Mutating a nanobody against KhpA

The target is the RNA-binding protein KhpA, from Clostridia: MADLNKLLTDISRSIVDDPDGVTVTEISNENGTVCFELNVSENDVGKVIGRHGRIAKAIRMVMKAAASTEGKRVSVDIR

The starting nanobody, numbered sequentially along its chain: QVQLQESGGGLVEAGGSLRLSCLGSGLSSGLRFMGWFRQAPGKEREFVASIVIYTPDTNYADSVKGRFTISRDNAKNTVYLQMSSLKPEDTAVYYCAGFFPGGGLVWGQGTQVTVSS

In silico complex, binder last:
């Protein structure tokens, strides 16, 4: 099984200045939908969101592609 | 500016092997994460495998575990997908994609893999 938590962690750590500040928490897994909370260091929030949300959208697109191979939907909440 | 270019696709019989390459150019911005994805006709793009470039942590979709291996050659700025025990279900256009610090997601143009039975 593709490890969705690991995937989101790997992506996020690759784009922030403080990889040790990245945490990914599964906050629910119901009705075929897995919800993650992504926390990053305060100075990295802008890097994972990006201008006009461009980076956040890209992260969600990758996570959607990974979740669909498992027959699941995914939601990412960036804190 | 970073560009990704896939190569190595082609026609192969079921049970066969193929190695895809993803060559990065303009990597002075520091590609740190790369993934392989695929899209079959009429289907959504799906995740295949990923690698963290410098701590070679890998992740695989269940459908390819044990058959596909992602690897890297940092000196050549290239990431590989070694595919073996290929099945007709593996037929798709294969894309590489990567995340860059501050740069977002970059996609290659894709390479066709066709597995005949």
């Amino acid at each position: 099984m593709a490890d969705l938590n690991k995937l989101l962690t790997d992506i996020s750590r690759s784009i922030v200045d403080d990889p040790d500040g990245v945490t990914v928490t599964e906050i629910s897994n119901e009705n075929g939908t897995v919800c993650f909370e992504l926390n990053v260091s305060e100075n990295d929030v802008g890097k994972v969101i990006g201008r006009h949300g461009r980076i956040a959208k890209a992260i969600r697109m990758v996570m959607k592609a990974a979740a669909s191979t498992e027959g699941k939907r995914v939601s990412v909440d960036i804190r | 500016q970073v560009q990704l270019q896939e190569s190595g696709g082609g026609l192969v019989e079921a049970g066969g092997s193929l190695r895809l390459s993803c060559l990065g150019s303009g990597l002075s911005s520091g590609l740190r994460f790369m993934g392989w994805f695929r899209q079959a006709p009429g289907k959504e793009r799906e995740f295949v495998a990923s690698i963290v470039i410098y701590t070679p942590d890998t992740n695989y979709a269940d459908s390819v575990k044990g058959r596909f291996t992602i690897s890297r050659d940092n000196a050549k700025n290239t990431v590989y997908l070694q595919m073996s025990s290929l099945k007709p279900e593996d037929t798709a256009v294969y894309y590489c994609a990567g995340f860059f610090p501050g740069g977002g997601l970059v996609w290659g143009q894709g390479t066709q893999v066709t597995v005949s039975s």

Every structure and binding change here is a computer prediction, not a measurement.

1. We begin with leucine in place of the binder's Phe33, a CDR1 residue resting on the target's Leu7, Asp10 and Ile11. By the model's reckoning, this variant binds more weakly than our template, the starting design. Leucine misses Leu7, and the binder's Phe99 loses part of its footing, despite new hydrogen bonds elsewhere. The smaller side chain probably underfills this spot.

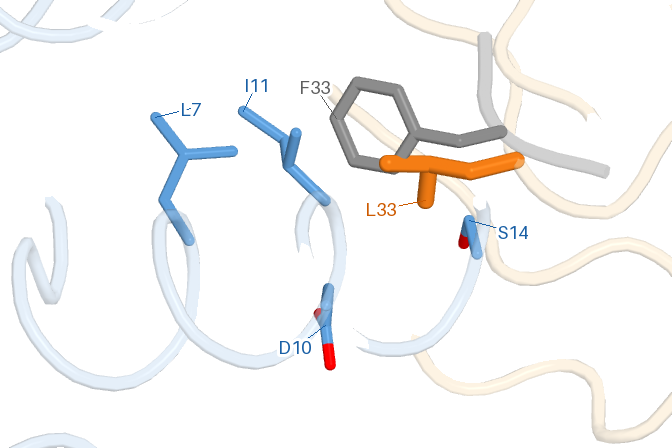
Leucine (orange) in place of Phe33 (gray), with target residues Leu7, Asp10, Ile11 and Ser14 (blue). In every panel, a dashed line is a polar contact in that particular model; some don't hold up in repeat predictions, and the text doesn't count them.

2. Next is asparagine in place of Phe99, in CDR3, whose ring lies against the target's Ile11, Ile15, Ala58, Ile59 and Val62. Introduce it and you get a steep decline in predicted binding. No reliable bound arrangement emerges, presumably because a polar amide suits such a greasy patch poorly.

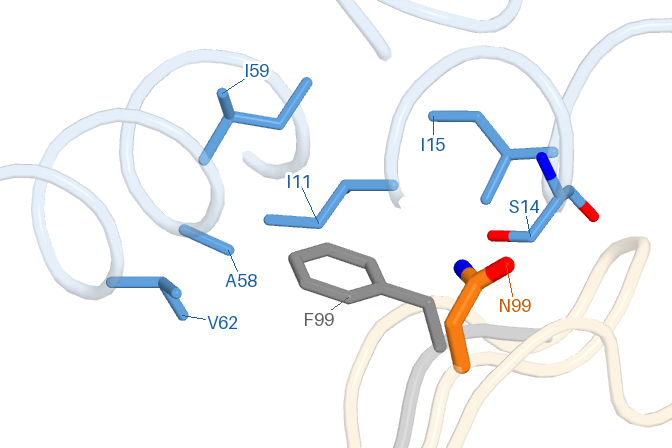
Asparagine in place of Phe99, overlaid on the template's pose near target Ile11, Ile15 and Val62.

3. Now take glycine in place of Asn59, a CDR2 residue hydrogen-bonded to the backbone of target Asp3. Of the two, template and variant, the better predicted binder is the template, by far. Glycine makes no lasting contact, so the missing amide is a likely cause, perhaps along with a floppier backbone.

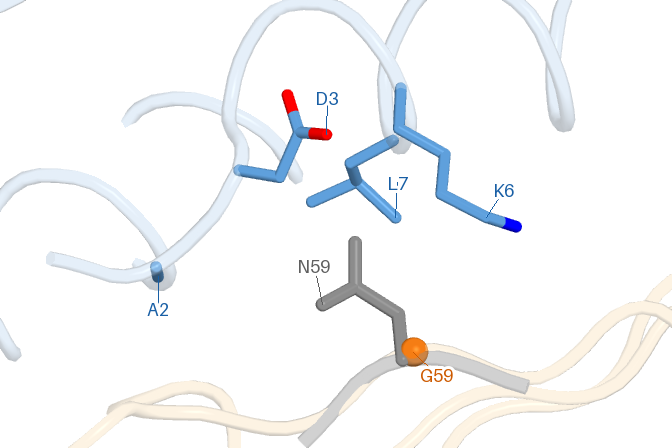
Glycine in place of Asn59, near target Asp3, Lys6 and Leu7.

4. This round puts glutamine in place of Gly104, which grazes target Ile55, and histidine in place of Leu105, which sits on target Ala58 and Val62. If both are engineered into CDR3, the target is expected to find the binder a much looser partner. Glutamine still just grazes Ile55, while histidine loses Val62. Lost hydrophobic packing may matter, but we cannot separate the mutations.

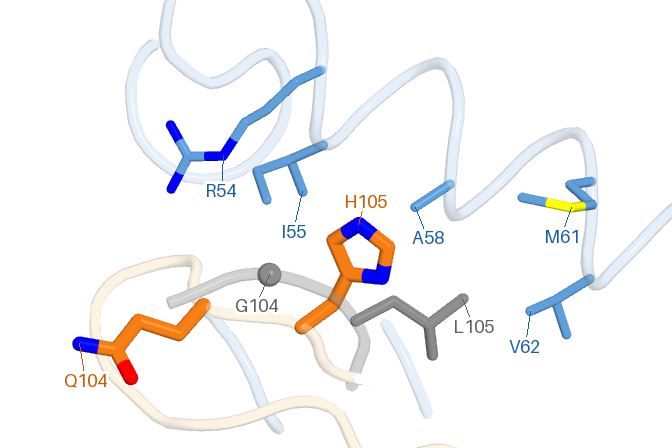
Glutamine in place of Gly104 and histidine in place of Leu105, near target Ile55, Ala58 and Val62.

5. We return to Asn59, with its bond to the backbone of target Asp3, and put serine in its place. Versus the template, the variant is probably the weaker binder in the model. Serine bonds to target Lys6 instead, which may explain why it costs less than glycine, but it seems too short to do asparagine's job.

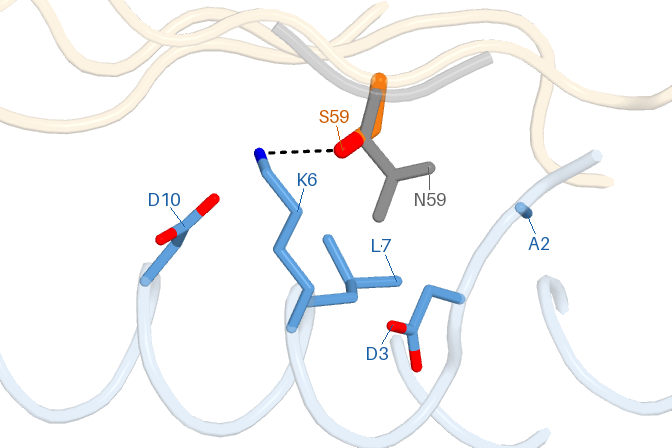
Serine in place of Asn59, near target Asp3, Lys6 and Asp10.

6. Here we have valine in place of Ser50, in CDR2, and tyrosine in place of Gly104; the old residues skim target Leu7 and Ile55, respectively. By the model's reckoning, this variant is far weaker than the template. Valine settles against Leu7, and tyrosine only brushes target Arg54. The binder's Phe33 slips off Leu7 and Asp10, and its Asn59 loses the Asp3 bond, so added bulk at either position may be displacing useful contacts.

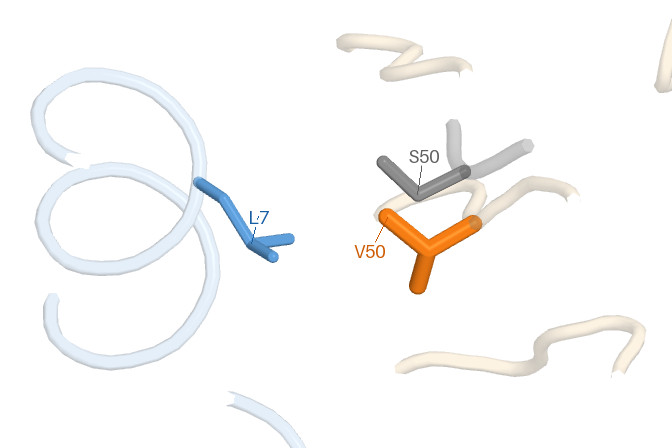
Valine in place of Ser50, beside target Leu7.

7. Consider alanine in place of Val52, a CDR2 residue leaning on target Asp10. Introduce it and you get no real shift in predicted binding, so the template stays. Alanine still reaches Asp10, suggesting that valine's extra carbons add little.

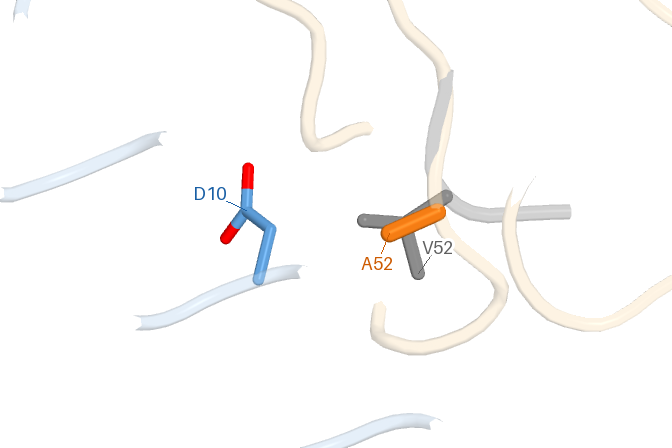
Alanine in place of Val52, beside target Asp10.

8. Next comes serine in place of Phe100, a CDR3 residue in glancing contact with target Ile15. Of template and variant, neither is clearly the better predicted binder, and we keep the template. Serine has no steady partner, so the ring was apparently doing little, unlike its neighbour at 99.

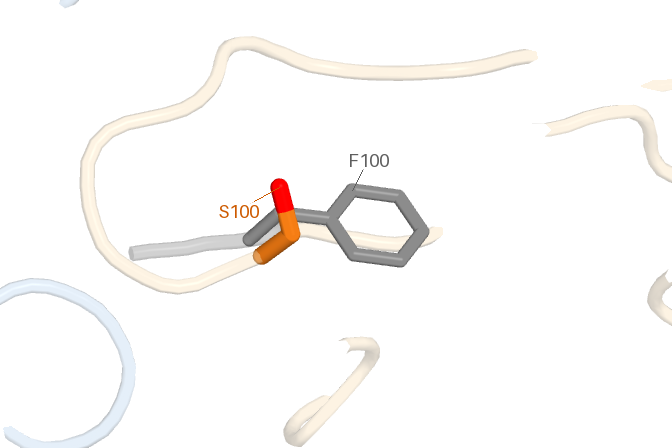
Serine in place of Phe100, with no target residue close enough to draw.

9. Now we try tryptophan in place of Phe33, which rests on target Leu7, Asp10 and Ile11. If it is engineered in, the target is expected to find the binder a tighter partner. Tryptophan keeps those contacts and extends to target Val62, so the larger ring plausibly bridges helical surfaces that phenylalanine cannot span. This becomes the template.

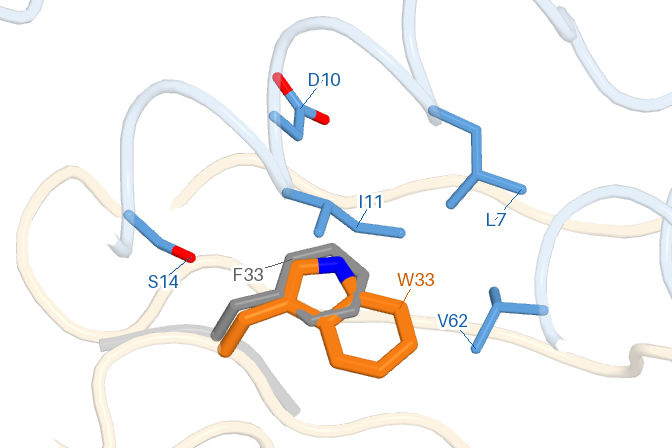
Tryptophan in place of Phe33, with target Leu7, Asp10, Ile11 and Val62.

10. This round pairs lysine in place of Val52, which meets target Asp10, with asparagine in place of Phe99, on the hydrophobic patch around target Ile11 and Ile15. Versus the template, the variant is predicted to be much the weaker binder. Again there is no dependable pose. Asparagine did that alone in round 2, so we learn little about lysine.

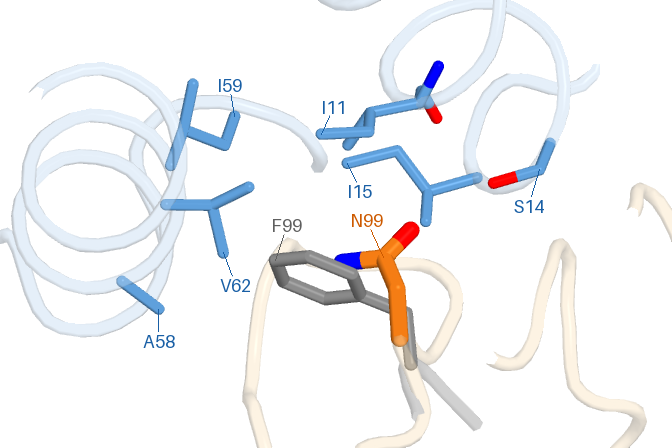
Asparagine in place of Phe99, overlaid on the template's pose near target Ile11, Ile15 and Ala58.

11. We move to leucine in place of Gly30, a CDR1 residue with no steady hold on the target. By the model's reckoning, the variant is about as good as the template, which stays. Leucine finds no partner either, and a salt bridge appearing between binder Glu44 and target Lys64 brings no evident benefit.

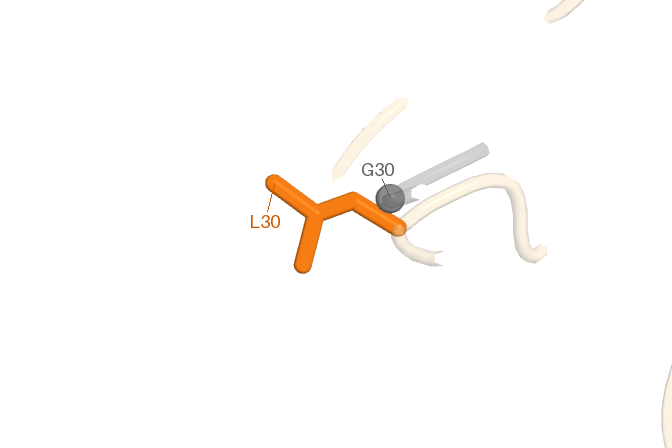
Leucine in place of Gly30, with no target residue near enough to show.

12. In CDR2, we put tyrosine in place of Asp57, which sits near the like-charged target Asp10, and proline in place of Asn59, bonded to target Asp3. Introduce both and you get a sharp decline in predicted binding. Tyrosine lies against target Lys6, but proline holds nothing, and the binder's Thr58 loses its backbone bond to Lys6. Given the earlier mutations at 59, proline is a reasonable suspect, though it is not tested alone.

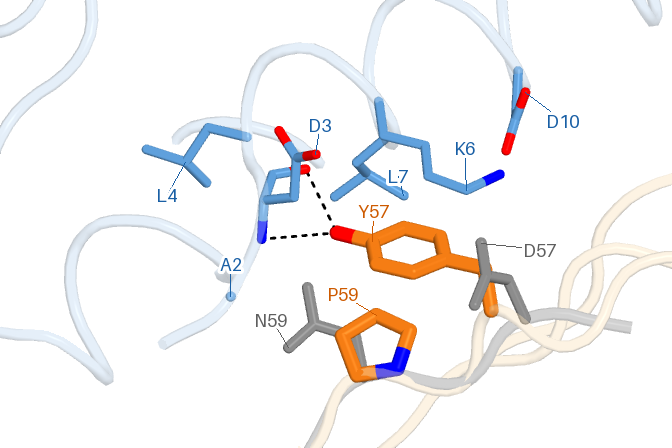
Tyrosine in place of Asp57 and proline in place of Asn59, with the old binder overlaid on the new pose near target Asp3, Lys6 and Asp10.

13. Next is tyrosine in place of Asn59, the partner of target Asp3's backbone. Of the two designs, the better predicted binder is the template. Tyrosine covers target Ala2, Asp3 and Leu7 but lacks the hydrogen bond, and the binder's Phe47 loses Ala2 and a backbone bond to target Ala65. Extra surface apparently cannot replace a well-fitted amide.

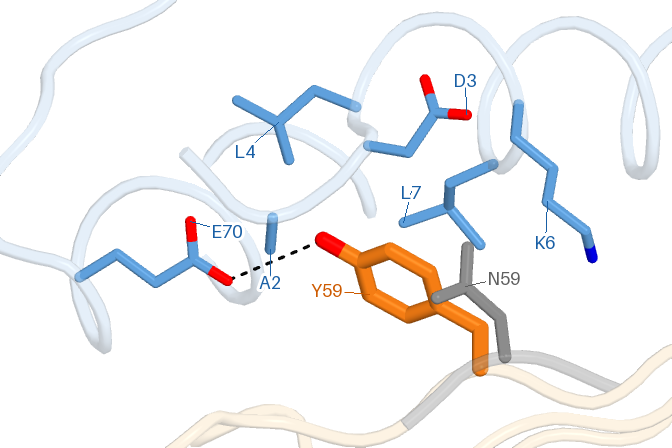
Tyrosine in place of Asn59, near target Ala2, Asp3 and Leu7.

14. Now take asparagine in place of Asp57, close to target Asp10, and arginine in place of Pro101, a CDR3 residue without a steady contact. With both engineered in, the target is expected to find the binder a tighter partner. Asparagine swaps charge repulsion for a hydrogen bond to Asp10, and arginine forms a salt bridge with target Asp17. Either or both could be responsible, and both join the template.

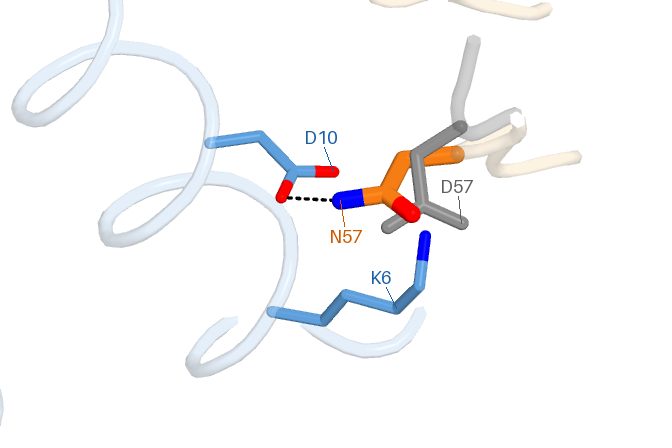
Asparagine in place of Asp57, with target Lys6 and Asp10.

15. We next put phenylalanine in place of Trp33, which touches target Leu7, Asp10, Ile11 and Val62. Versus the template, the variant is probably the weaker binder in the model. The Val62 contact disappears while the others remain, supporting the idea that tryptophan's reach matters.

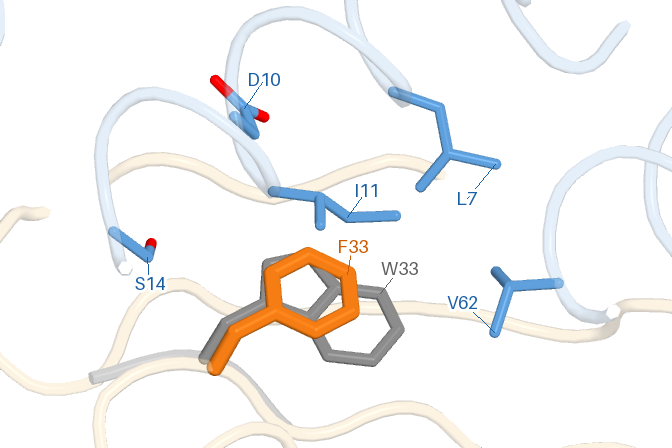
Phenylalanine in place of Trp33, with target Leu7, Ile11 and Val62.

16. This round has threonine in place of Ser50, which skims target Leu7, and leucine in place of Phe100, which skims target Ser14 and Ile15. By the model's reckoning, the variant is far weaker than the template. Threonine presses on Leu7, while leucine only brushes Ile15. Binder Asn59 switches from Asp3 to Asp10, and framework contacts with target Ala65 and Thr69 are lost. Since position 100 tolerated serine, crowding at 50 is the likelier cause, though unproven.

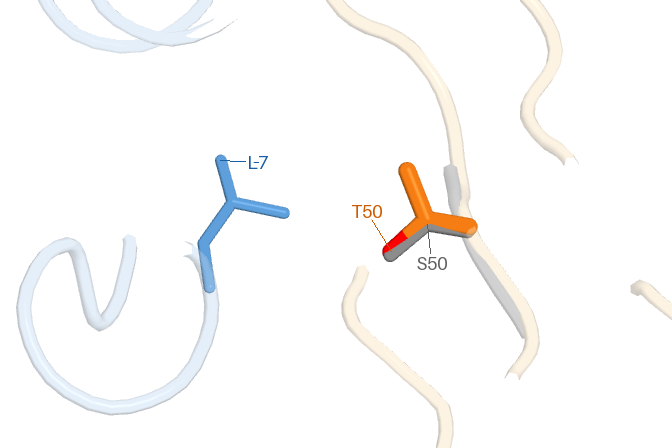
Threonine in place of Ser50, beside target Leu7.

17. Here we combine isoleucine in place of Ser28, which has no regular target contact, with phenylalanine in place of Trp33, which spans target Leu7 to Val62. Introduce these CDR1 mutations and you get a decline in predicted binding. Isoleucine finds no partner and Val62 is lost again, so position 33 probably accounts for the result, as in round 15.

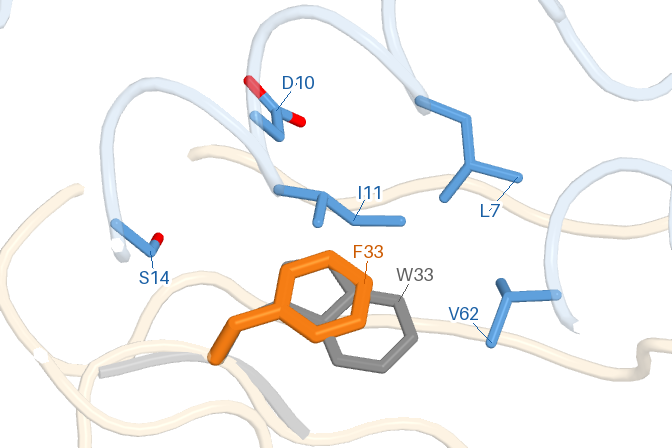
Phenylalanine in place of Trp33, near target Asp10, Ile11 and Val62.

18. Now consider leucine in place of Phe99, whose ring meets target Ile11, Ile15, Ala58, Ile59 and Val62. Of template and variant, the better predicted binder is the variant, which we adopt. Leucine keeps only Ile11 and Ile15. Binder Arg32 gains Ile15 and Val52 gains Ser14, while Trp33 leaves Leu7 and Asp10, and Asn57 now touches Asp10 without a hydrogen bond. These trades do not clearly explain the gain; perhaps a smaller, still hydrophobic residue lets the surfaces settle better.

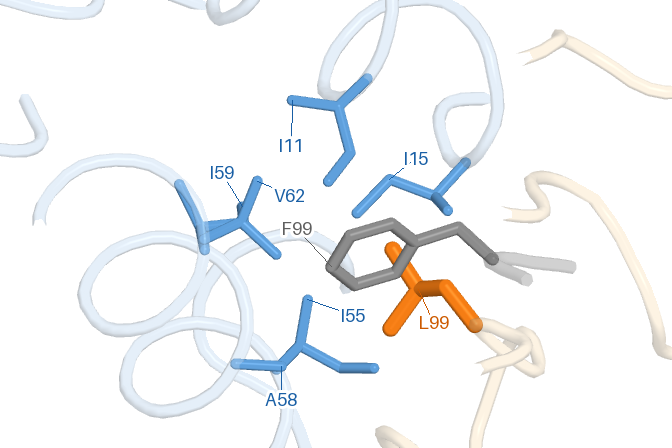
Leucine in place of Phe99, near target Ile11, Ile15, Ala58 and Val62.

That variant is the best overall, with a confidently modelled interface and far better predicted binding than the start. It carries Trp33, Asn57, Leu99 and Arg101: QVQLQESGGGLVEAGGSLRLSCLGSGLSSGLRWMGWFRQAPGKEREFVASIVIYTPNTNYADSVKGRFTISRDNAKNTVYLQMSSLKPEDTAVYYCAGLFRGGGLVWGQGTQVTVSS

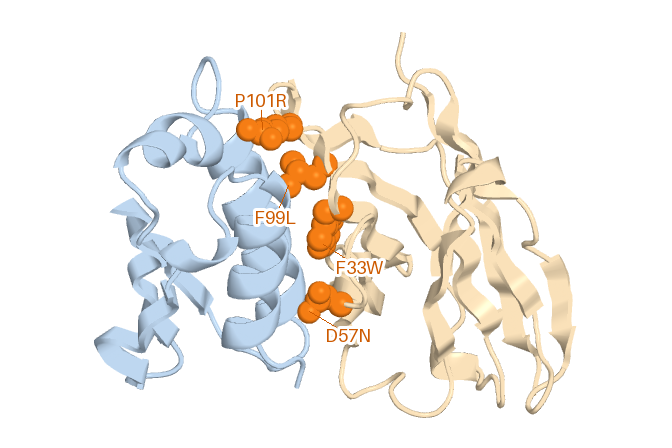
The final complex, with the target pale blue, the binder pale orange and the mutated side chains as orange spheres.

So what does KhpA want? The predictions favor hydrophobic cover for its helices: a large aromatic at binder position 33, reaching target Ile11 and Val62, and leucine at 99, on Ile11 and Ile15. The binder's Leu105 and framework residues Phe37, Phe47 and Trp107 complete that cover over target Leu7, Ala58, Met61, Val62, Ala65 and Ala66.

Around this core, they favor asparagine at binder position 59, which ends up bonded to target Asp10, with Thr58's backbone holding target Lys6. They also favor neutral Asn57 near Asp10 together with Arg101 facing target Asp17, a pair tested only jointly.

The predictions argue against a polar residue at 99, a smaller one at 33, and replacing Asn59. Less certainly, since these mutations came in pairs, they discourage enlarging Ser50 or Gly104, or putting histidine at 105. Positions 30, 52 and 100 each tolerate the single mutation tried, without a predicted gain.